The target is a GNAT acetyltransferase domain-containing protein from Actinomycetes, and the sequence used may be a single domain of it. The binder is an antibody Fv.

Target sequence: MTYRFVDTVPTVEEHGALAISVGWHGDFHWESVPASLAGSLCGVVAYDGEEQPVAMGRVVGDGAFYFYLQDVAVHPDHQRQGLGSQVIRRLRDQIEAMAGADCFVGLFATPDGQTLYAREGFVAENTVGMWQVLRPGKE

Starting design: VH: QVELVQSGAEVKKPGESLKISCKGSGYNFDWSPIGWVRQAPGKGLEWMGIIFILFSIIRYSPSFQGQVTISADKSISTAYLQWSSLKASDTAMYYCATEGPRTYAFAYWGQGTLVTVSS VL: DIALTQPASVSGSPGQSITISCTGTSSFTIKYKKVSWYQQHPGKAPKLMIYDVSSRASGVSNRFSGSKSGNTASLTISGLQAEDEADYYCSSYSIKEKVYVFGGGTKLTVL

Co-folded model of the target and the binder:
């Protein structure tokens, strides 16, 4: 029951393994993931006692005022151990150090993840999240 | 141009082993998963499993868990489906297919490998 | 049970529009899931027509459209042509179960 947290952006392999474990494999253009991870402001990876990645998260944004949590995931076999909360708290600490002033932190939650984010102080009110998928070069 | 080329038709007897192949070209083979789909004569499509090649992760349909083995060899851009002991009920067309980017949909399909198992 | 239900067959005349339905079961609702549609001519591999409920695959005619309302997805083919005669399969992926499910298939006959 001992987990080690490292404040680092997940590697391509760590991101892929965790994304697949939570069923997200079709949510990514995998050839773009290395560039996407390199664009991260910061991140967190948690490891179990066998050095396997079991939780992750990362932040994208401008480094000053706008920050967005992305790819927050906990391996199904390690859920309900507080890992999600610890990932979020570590990401928040890194944002606070980076921004140095009041800032915006946003995200899009999965339905199953809403309770976790609400417990960590995120609110789903007063704005409407909107999204679309752009597919350049599609016929 | 994305292409999946499967090994040729097989005629086997019950109890024999078999390994069929699916070679991918025209795309980054390691970065797209390969799924296997069975179609028994006159029947519909059945998903058997998928391999996430870059990560060496395999998921089987519950109906096929323990019945077949899915694998891949990245060095030759080839995925495999194999049986240790064929049954007559394994007679079917077997397709490999790969997902389109950022989809859960099989955008490209091999031509199929017909496997006939009879005494 | 984890399944997608399609009618066994549908028919239409050249130039007409037809709709093929795909309904989840109580244990496999598709209300919030992505749905794909495949066309299969006899002796040929399936071809992806629609993904993400309503997005056409590359090279697919705009005569093919997809939609979803509640637990039922629909493939609509307008301006039916003889070459549309084929088997059509819906499919969906369950993130929780980590499985793909194909519907039983619908034979479209163009009369």
């Amino acid at each position: 029951m001992t987990y080690r947290f490292v404040d680092t952006v997940p590697t391509v392999e760590e991101h892929g393994a965790l994304a697949i474990s939570v069923g997200w494999h079709g949510d990514f253009h995998w050839e773009s993931v290395p560039a996407s991870l390199a664009g991260s402001l910061c991140g967190v990876v948690a490891y179990d006692g066998e050095e396997q990645p079991v939780a992750m998260g990362r932040v994208v944004g401008d480094g000053a005022f706008y920050f967005y949590l992305q790819d927050v995931a906990v391996h199904p076999d390690h859920q309900r151990q507080g890992l999600g909360s610890q990932v979020i708290r570590r990401l928040r600490d890194q944002i606070e150090a980076m921004a140095g002033a009041d800032c915006f932190v946003g995200l899009f939650a999965t339905p199953d993840g809403q309770t976790l984010y609400a417990r960590e102080g995120f609110v789903a009110e007063n704005t409407v999240g909107m999204w679309q998928v752009l597919r350049p070069g599609k016929e | 141009q994305v292409e999946l080329v499967q090994s040729g038709a097989e005629v086997k007897k019950p109890g024999e082993s078999l390994k069929i192949s699916c070679k991918g070209s025209g795309y980054n083979f390691d970065w797209s998963p390969i799924g296997w789909v069975r179609q028994a004569p006159g029947k519909g499509l059945e998903w058997m499993g998928i391999i996430f090649i870059l990560f060496s992760i395999i998921r089987y349909s519950p109906s096929f868990q323990g019945q077949v083995t899915i694998s891949a060899d990245k060095s030759i851009s080839t995925a495999y489906l194999q049986w240790s002991s064929l049954k007559a009920s394994d007679t079917a067309m077997y397709y490999c297919a790969t997902e389109g980017p950022r989809t859960y949909a099989f955008a490209y399909w091999g031509q199929g490998t017909l496997v006939t198992v009879s005494s | 049970d984890i399944a997608l239900t399609q009618p066994a067959s549908v028919s239409g005349s050249p130039g007409q529009s037809i709709t093929i339905s795909c309904t989840g079961t109580s244990s496999f609702t598709i209300k919030y899931k992505k749905v794909s549609w495949y066309q299969q001519h006899p002796g040929k591999a399936p071809k992806l027509m629609i993904y993400d409920v309503s997005s056409r695959a590359s090279g697919v005619s705009n005569r093919f459209s997809g939609s979803k309302s509640g637990n039922t997805a629909s493939l609509t083919i307008s301006g039916l042509q003889a070459e549309d005669e084929a088997d059509y399969y819906c499919s969906s992926y369950s993130i929780k179960e980590k499985v793909y499910v194909f519907g039983g298939g619908t034979k479209l006959t163009v009369l």

The site centres on the target loop from G23 to H29. Helical residues flank it, including V12, E13, G16, A17 and I20 before the loop and W30, E31 and P34 after it, and R135 contributes from near the C-terminus. Binder residues carry a VH or VL prefix, and residues without one belong to the target. Numbering is sequential along each chain and follows no antibody scheme.

All structures and binding outcomes here are computed, not measured. Each variant is built on the current lead and compared with it, beginning with the starting design.

## Variant 1: VH T103S and VL Y93F

VH T103S with VL Y93F appears to improve predicted binding to the target. In CDR-H3, VH T103 forms a backbone-to-backbone hydrogen bond with G26, which serine preserves. In CDR-L3, VL Y93 rests against H25, and phenylalanine, lacking the hydroxyl, meets both H25 and G23. VH R102 also gains a hydrogen bond to the D27 backbone. The trimmed side chains may let the loops fit more closely, but neither mutation can be credited alone. Both are carried forward.

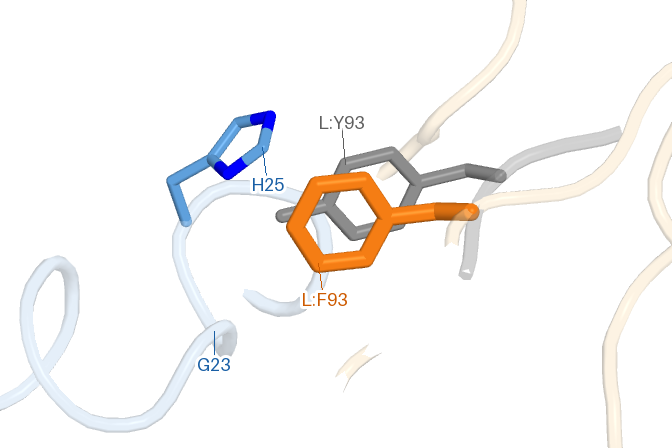
VL Y93F beside G23 and H25, with the old side chain gray, the new one orange and target residues blue. The close-ups each come from a single predicted structure, whose polar contacts are dashed; some don't hold up in repeat predictions, and the text doesn't count them.

## Variant 2: VH Y104T and VL Y100L

With VH Y104T and VL Y100L, the binder is predicted to bind far more loosely. In the current lead, VH Y104 of CDR-H3 lies along W24 through D27 and hydrogen bonds to D27 and the loop's backbone, while VL Y100 of CDR-L3 hydrogen bonds to H25. The variant cannot be placed reliably on the target. Threonine probably cannot span the loop as tyrosine does, and leucine has no side-chain group to bond with H25. Neither mutation is kept.

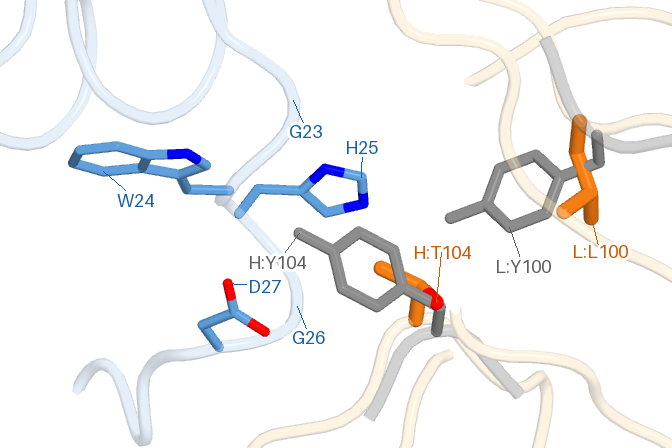
VH Y104T and VL Y100L at the target loop from G23 to D27.

## Variant 3: VH W31F and VH P101E

The VH W31F, VH P101E mutant is expected to bind less avidly than the current lead. VH W31 in CDR-H1 covers W30, E31 and P34, and the smaller phenylalanine loses P34. In CDR-H3, VH E101 retains proline's backbone hydrogen bond to R135 and adds packing and a hydrogen bond with H29. The reduced aromatic surface or the loss of proline's rigidity may outweigh that gain. The current lead stands.

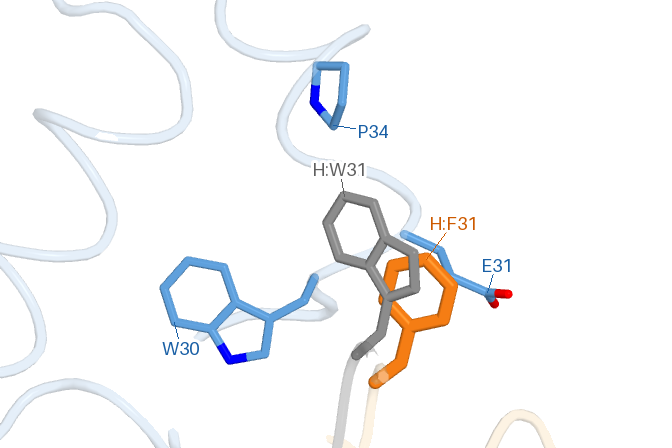
VH W31F next to W30, E31 and P34.

## Variant 4: VH P101F and VL Y51D

Once VH P101F and VL Y51D are made, the modelled grip is looser than the current lead's. VH F101 touches H29 and R135 but gives up the backbone hydrogen bond to R135. The framework residue VL Y51 lies against R135 and E139, whereas aspartate makes no lasting contact. The salt bridge from VL D52 to R135 also disappears, so disruption around that arginine is a plausible cause. Both mutations are dropped.

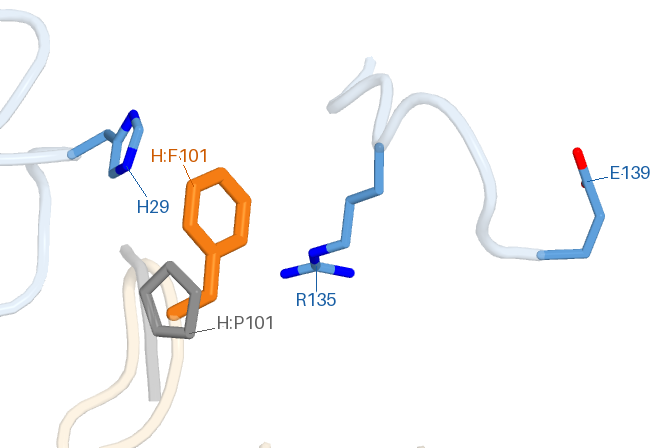
VH P101F with H29, R135 and E139.

## Variant 5: VH L54K

In the presence of VH L54K, predicted binding appears enhanced. Neither leucine nor lysine at this CDR-H2 position touches the target consistently in this comparison, so the contacts do not explain the gain. A positive charge may suit the nearby acidic E13, or lysine may simply tolerate solvent better. The mutation joins the current lead.

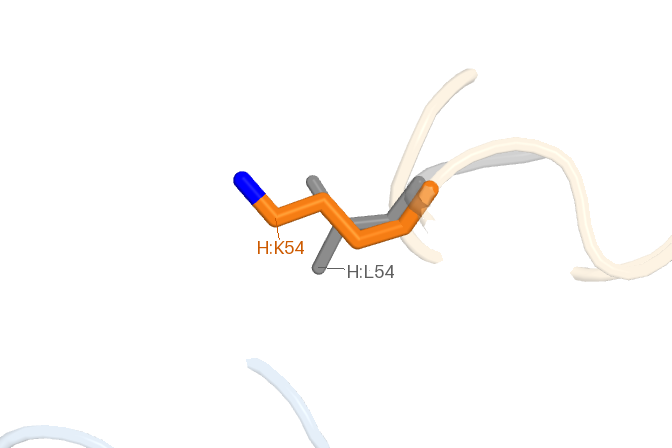
VH L54K, with no target residue close enough to be drawn.

## Variant 6: VH F55M

VH F55M appears to impair computed binding. VH F55 in CDR-H2 covers a patch formed by V12, E13, G16, I20 and W30, and methionine loses V12 and E13. Because G16 has no side chain, it probably leaves a shallow hollow that a flat ring fills better than a narrow, flexible chain. Phenylalanine stays.

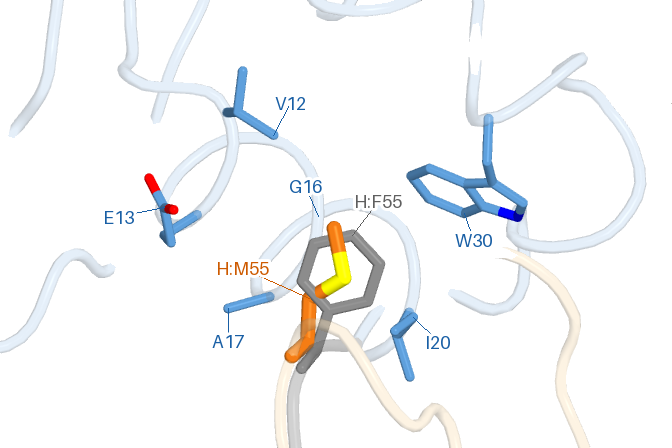
VH F55M among V12, E13, G16, A17, I20 and W30.

## Variant 7: VL K34Y and VL D52E

With VL K34Y and VL D52E, the binder is predicted to bind more tightly. VL K34 in CDR-L1 forms a salt bridge with D27. Tyrosine there makes no stable contact, but neighbouring VL K33 takes over the bridge. In CDR-L2, VL E52 keeps the salt bridge that aspartate makes with R135. Elsewhere, VH Y104 loses its hydrogen bond to the W24 backbone.

The contacts show no clear gain. Glutamate's extra reach may improve the pairing with R135, though the two effects are not separated. Both mutations are carried forward.

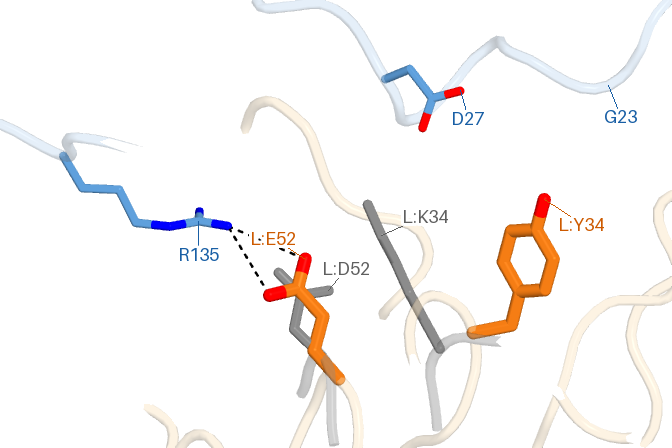
VL D52E and VL K34Y with G23, D27 and R135.

## Variant 8: VH W31V and VH F52V

The VH W31V, VH F52V mutant is expected to bind far less avidly than the current lead. VH W31 sits against W30, E31 and P34, and VH F52 of CDR-H2 against I20 and H25. With two valines, no dependable binding arrangement emerges. These short, branched side chains presumably leave gaps where the rings meet the target. Neither is kept.

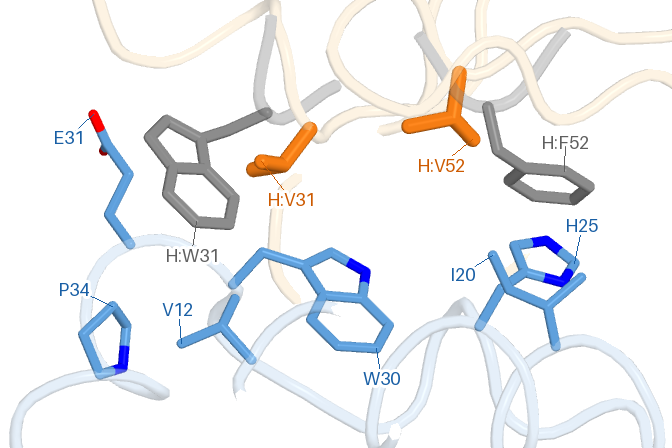
VH W31V and VH F52V, laid onto the earlier design's pose, near I20, H25, W30, E31 and P34.

## Variant 9: VH N28L and VH F55Y

Once VH N28L and VH F55Y are made, the binder is predicted to hold the target more loosely. In CDR-H1, VH L28 still touches E31 but cannot make asparagine's hydrogen bond to it. VH Y55 meets the same residues as phenylalanine, and VH K54 gains a salt bridge with E13. The cost may lie in the missing hydrogen bond, in a hydroxyl on a largely nonpolar patch, or in both. The current lead is unchanged.

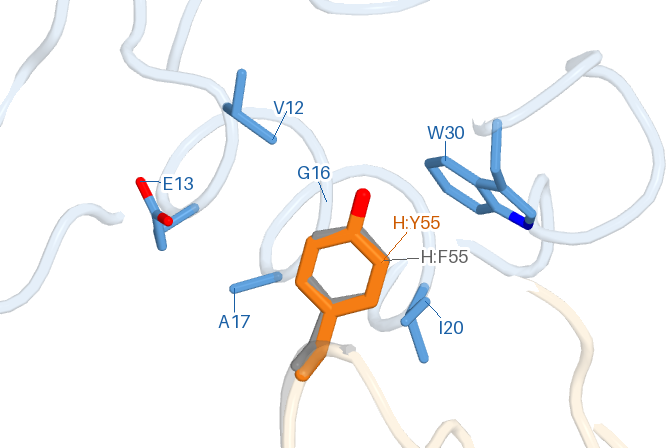
VH F55Y among V12, E13, G16, A17, I20 and W30.

## Variant 10: VH N28L and VH Y104R

In the presence of VH N28L and VH Y104R, predicted binding appears greatly diminished. The mutations replace a hydrogen-bond partner of E31 and the ring that lies along W24 through D27, and the resulting complex is too uncertain to interpret. Arginine could in principle pair with D27, but it probably cannot reproduce tyrosine's packing and its bonds to the G23 and G26 backbone. Both mutations are discarded.

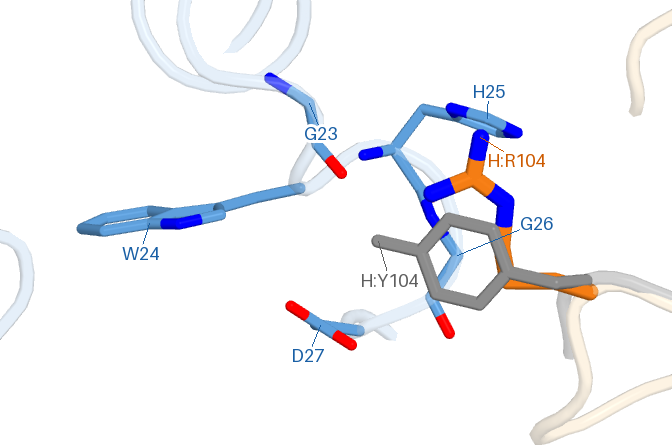
VH Y104R, laid onto the earlier design's pose, beside G23 through D27.

## Variant 11: VH S103T and VH Y104R

VH S103T with VH Y104R appears to impair modelled binding severely. Again the binder has no trustworthy placement. Threonine at VH 103 makes the same backbone bond with G26 in the starting design as serine does in the current lead. Suspicion therefore falls on removing VH Y104 from the target loop, a change shared with variants 2 and 10. The current lead stands.

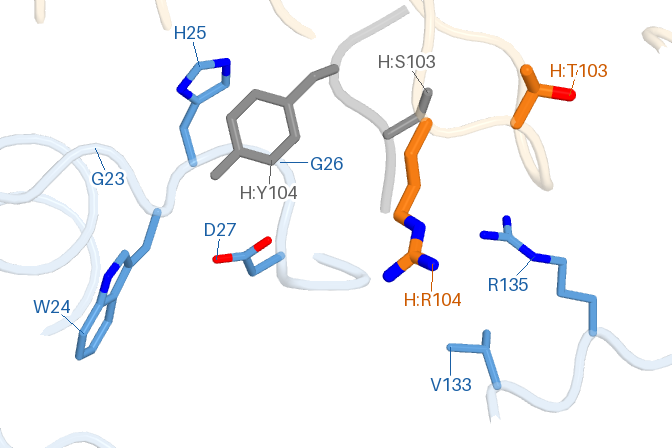
VH Y104R and VH S103T, laid onto the earlier design's pose, with G23 through D27, V133 and R135.

## Variant 12: VH N28K and VH R102Y

With VH N28K and VH R102Y, the binder is predicted to bind more loosely. VH K28 touches E31 but loses the hydrogen bond and forms no salt bridge in its place. VH R102 in CDR-H3 bonds to the D27 backbone and lies against D27, F28 and V133, whereas tyrosine only grazes K138. Removing a positive charge near R135 and gaining a bridge from VH K54 to E13 apparently do not offset these losses. Neither mutation is kept.

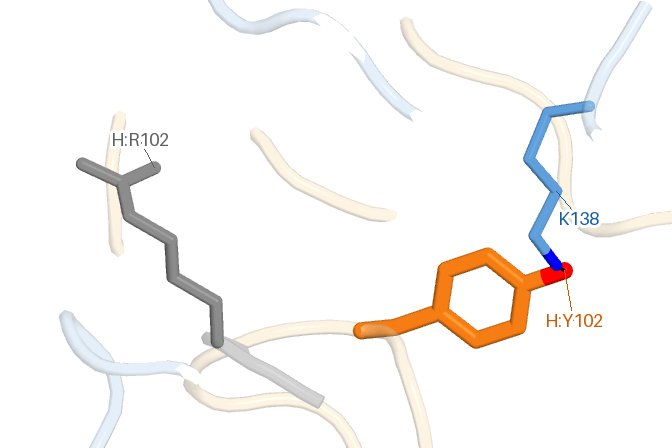
VH R102Y near K138, with the old binder laid onto the new pose.

## Variant 13: VL Y34K and VL I95K

The VL Y34K, VL I95K mutant is expected to bind more avidly than the current lead. Restored VL K34 replaces a tyrosine that has no lasting contact and takes the D27 salt bridge back from VL K33. In CDR-L3, VL K95 keeps isoleucine's contact with G23 and adds its own bridge to D27. VH Y104 regains its hydrogen bond to the W24 backbone, and VL K98 bonds to the S21 backbone, although some VL packing against V22 and H25 is lost. More positive charge around D27 plausibly explains the gain. Both mutations are carried forward.

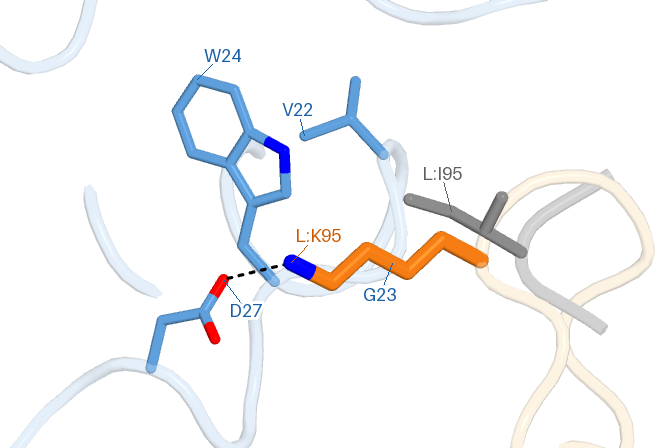
VL I95K beside V22, G23, W24 and D27.

## Variant 14: VH Y104N and VL F93W

Once VH Y104N and VL F93W are made, the computed grip is looser than the current lead's. VH N104 touches only G26 and makes none of tyrosine's hydrogen bonds. VL W93 keeps contact with G23 and H25 and adds a bond to the G23 backbone, while VL K34 gains one to the G26 backbone. These additions may explain why the drop is smaller than in the other VH Y104 variants. Neither mutation is kept.

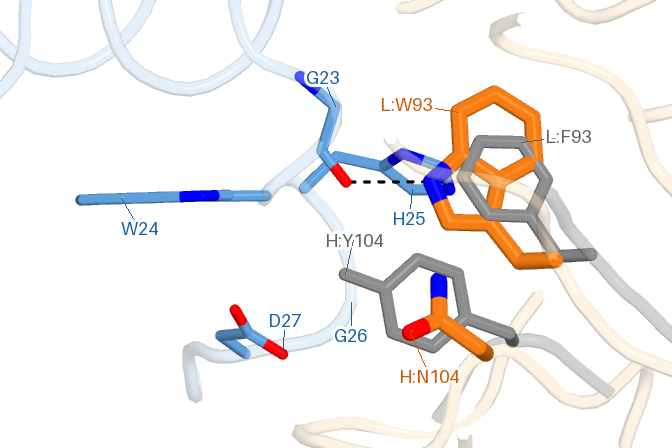
VH Y104N and VL F93W at the target loop from G23 to D27.

## The resulting design

The best design is variant 13, which is predicted to bind far better than the start. It carries VH L54K, VH T103S, VL D52E, VL Y93F and VL I95K, with VL K34 back in place. In its modelled complex, VH K54 forms a salt bridge with E13.

Final sequence: VH: QVELVQSGAEVKKPGESLKISCKGSGYNFDWSPIGWVRQAPGKGLEWMGIIFIKFSIIRYSPSFQGQVTISADKSISTAYLQWSSLKASDTAMYYCATEGPRSYAFAYWGQGTLVTVSS VL: DIALTQPASVSGSPGQSITISCTGTSSFTIKYKKVSWYQQHPGKAPKLMIYEVSSRASGVSNRFSGSKSGNTASLTISGLQAEDEADYYCSSFSKKEKVYVFGGGTKLTVL

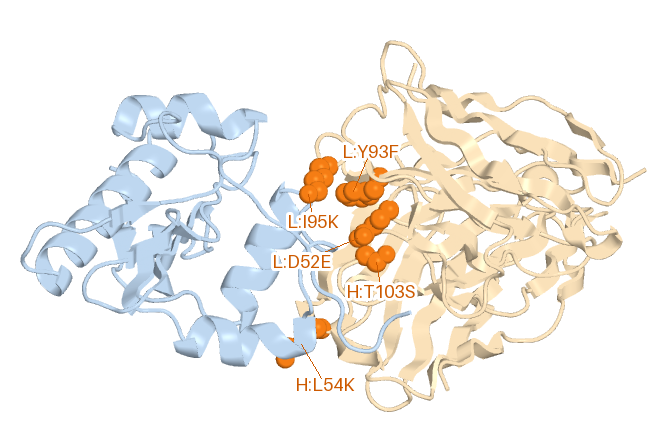
The whole final complex, with the target pale blue, the binder pale orange and side chains that differ from the start as orange spheres.

## What this target wants

The predictions favor aromatic side chains across the central loop and its flanking helices. The most consistent evidence concerns VH Y104, which combines packing with hydrogen bonds along G23 to D27. Every variant replacing it fares worse, though each carries a second mutation. Phenylalanine is preferred to methionine at VH 55, over G16 and I20. Paired mutations also support keeping the large rings of VH W31 and VH F52, and the hydrogen bond from VL Y100 to H25.

Around this core, the predictions favor complementary charges: lysines at VL 34 and VL 95 for D27, an acid at VL 52 for R135, and lysine at VH 54 near E13. Serine at VH 103 and phenylalanine at VL 93 are favored as a pair. VH N28, VH P101, VH R102 and VL Y51 are best retained, although none is tested alone.

The predictions argue against shrinking the central aromatics, disturbing the contacts around R135, or trading VH Y104 for a positive charge. Charge for D27 appears better supplied from the VL loops, with the tyrosine left in place.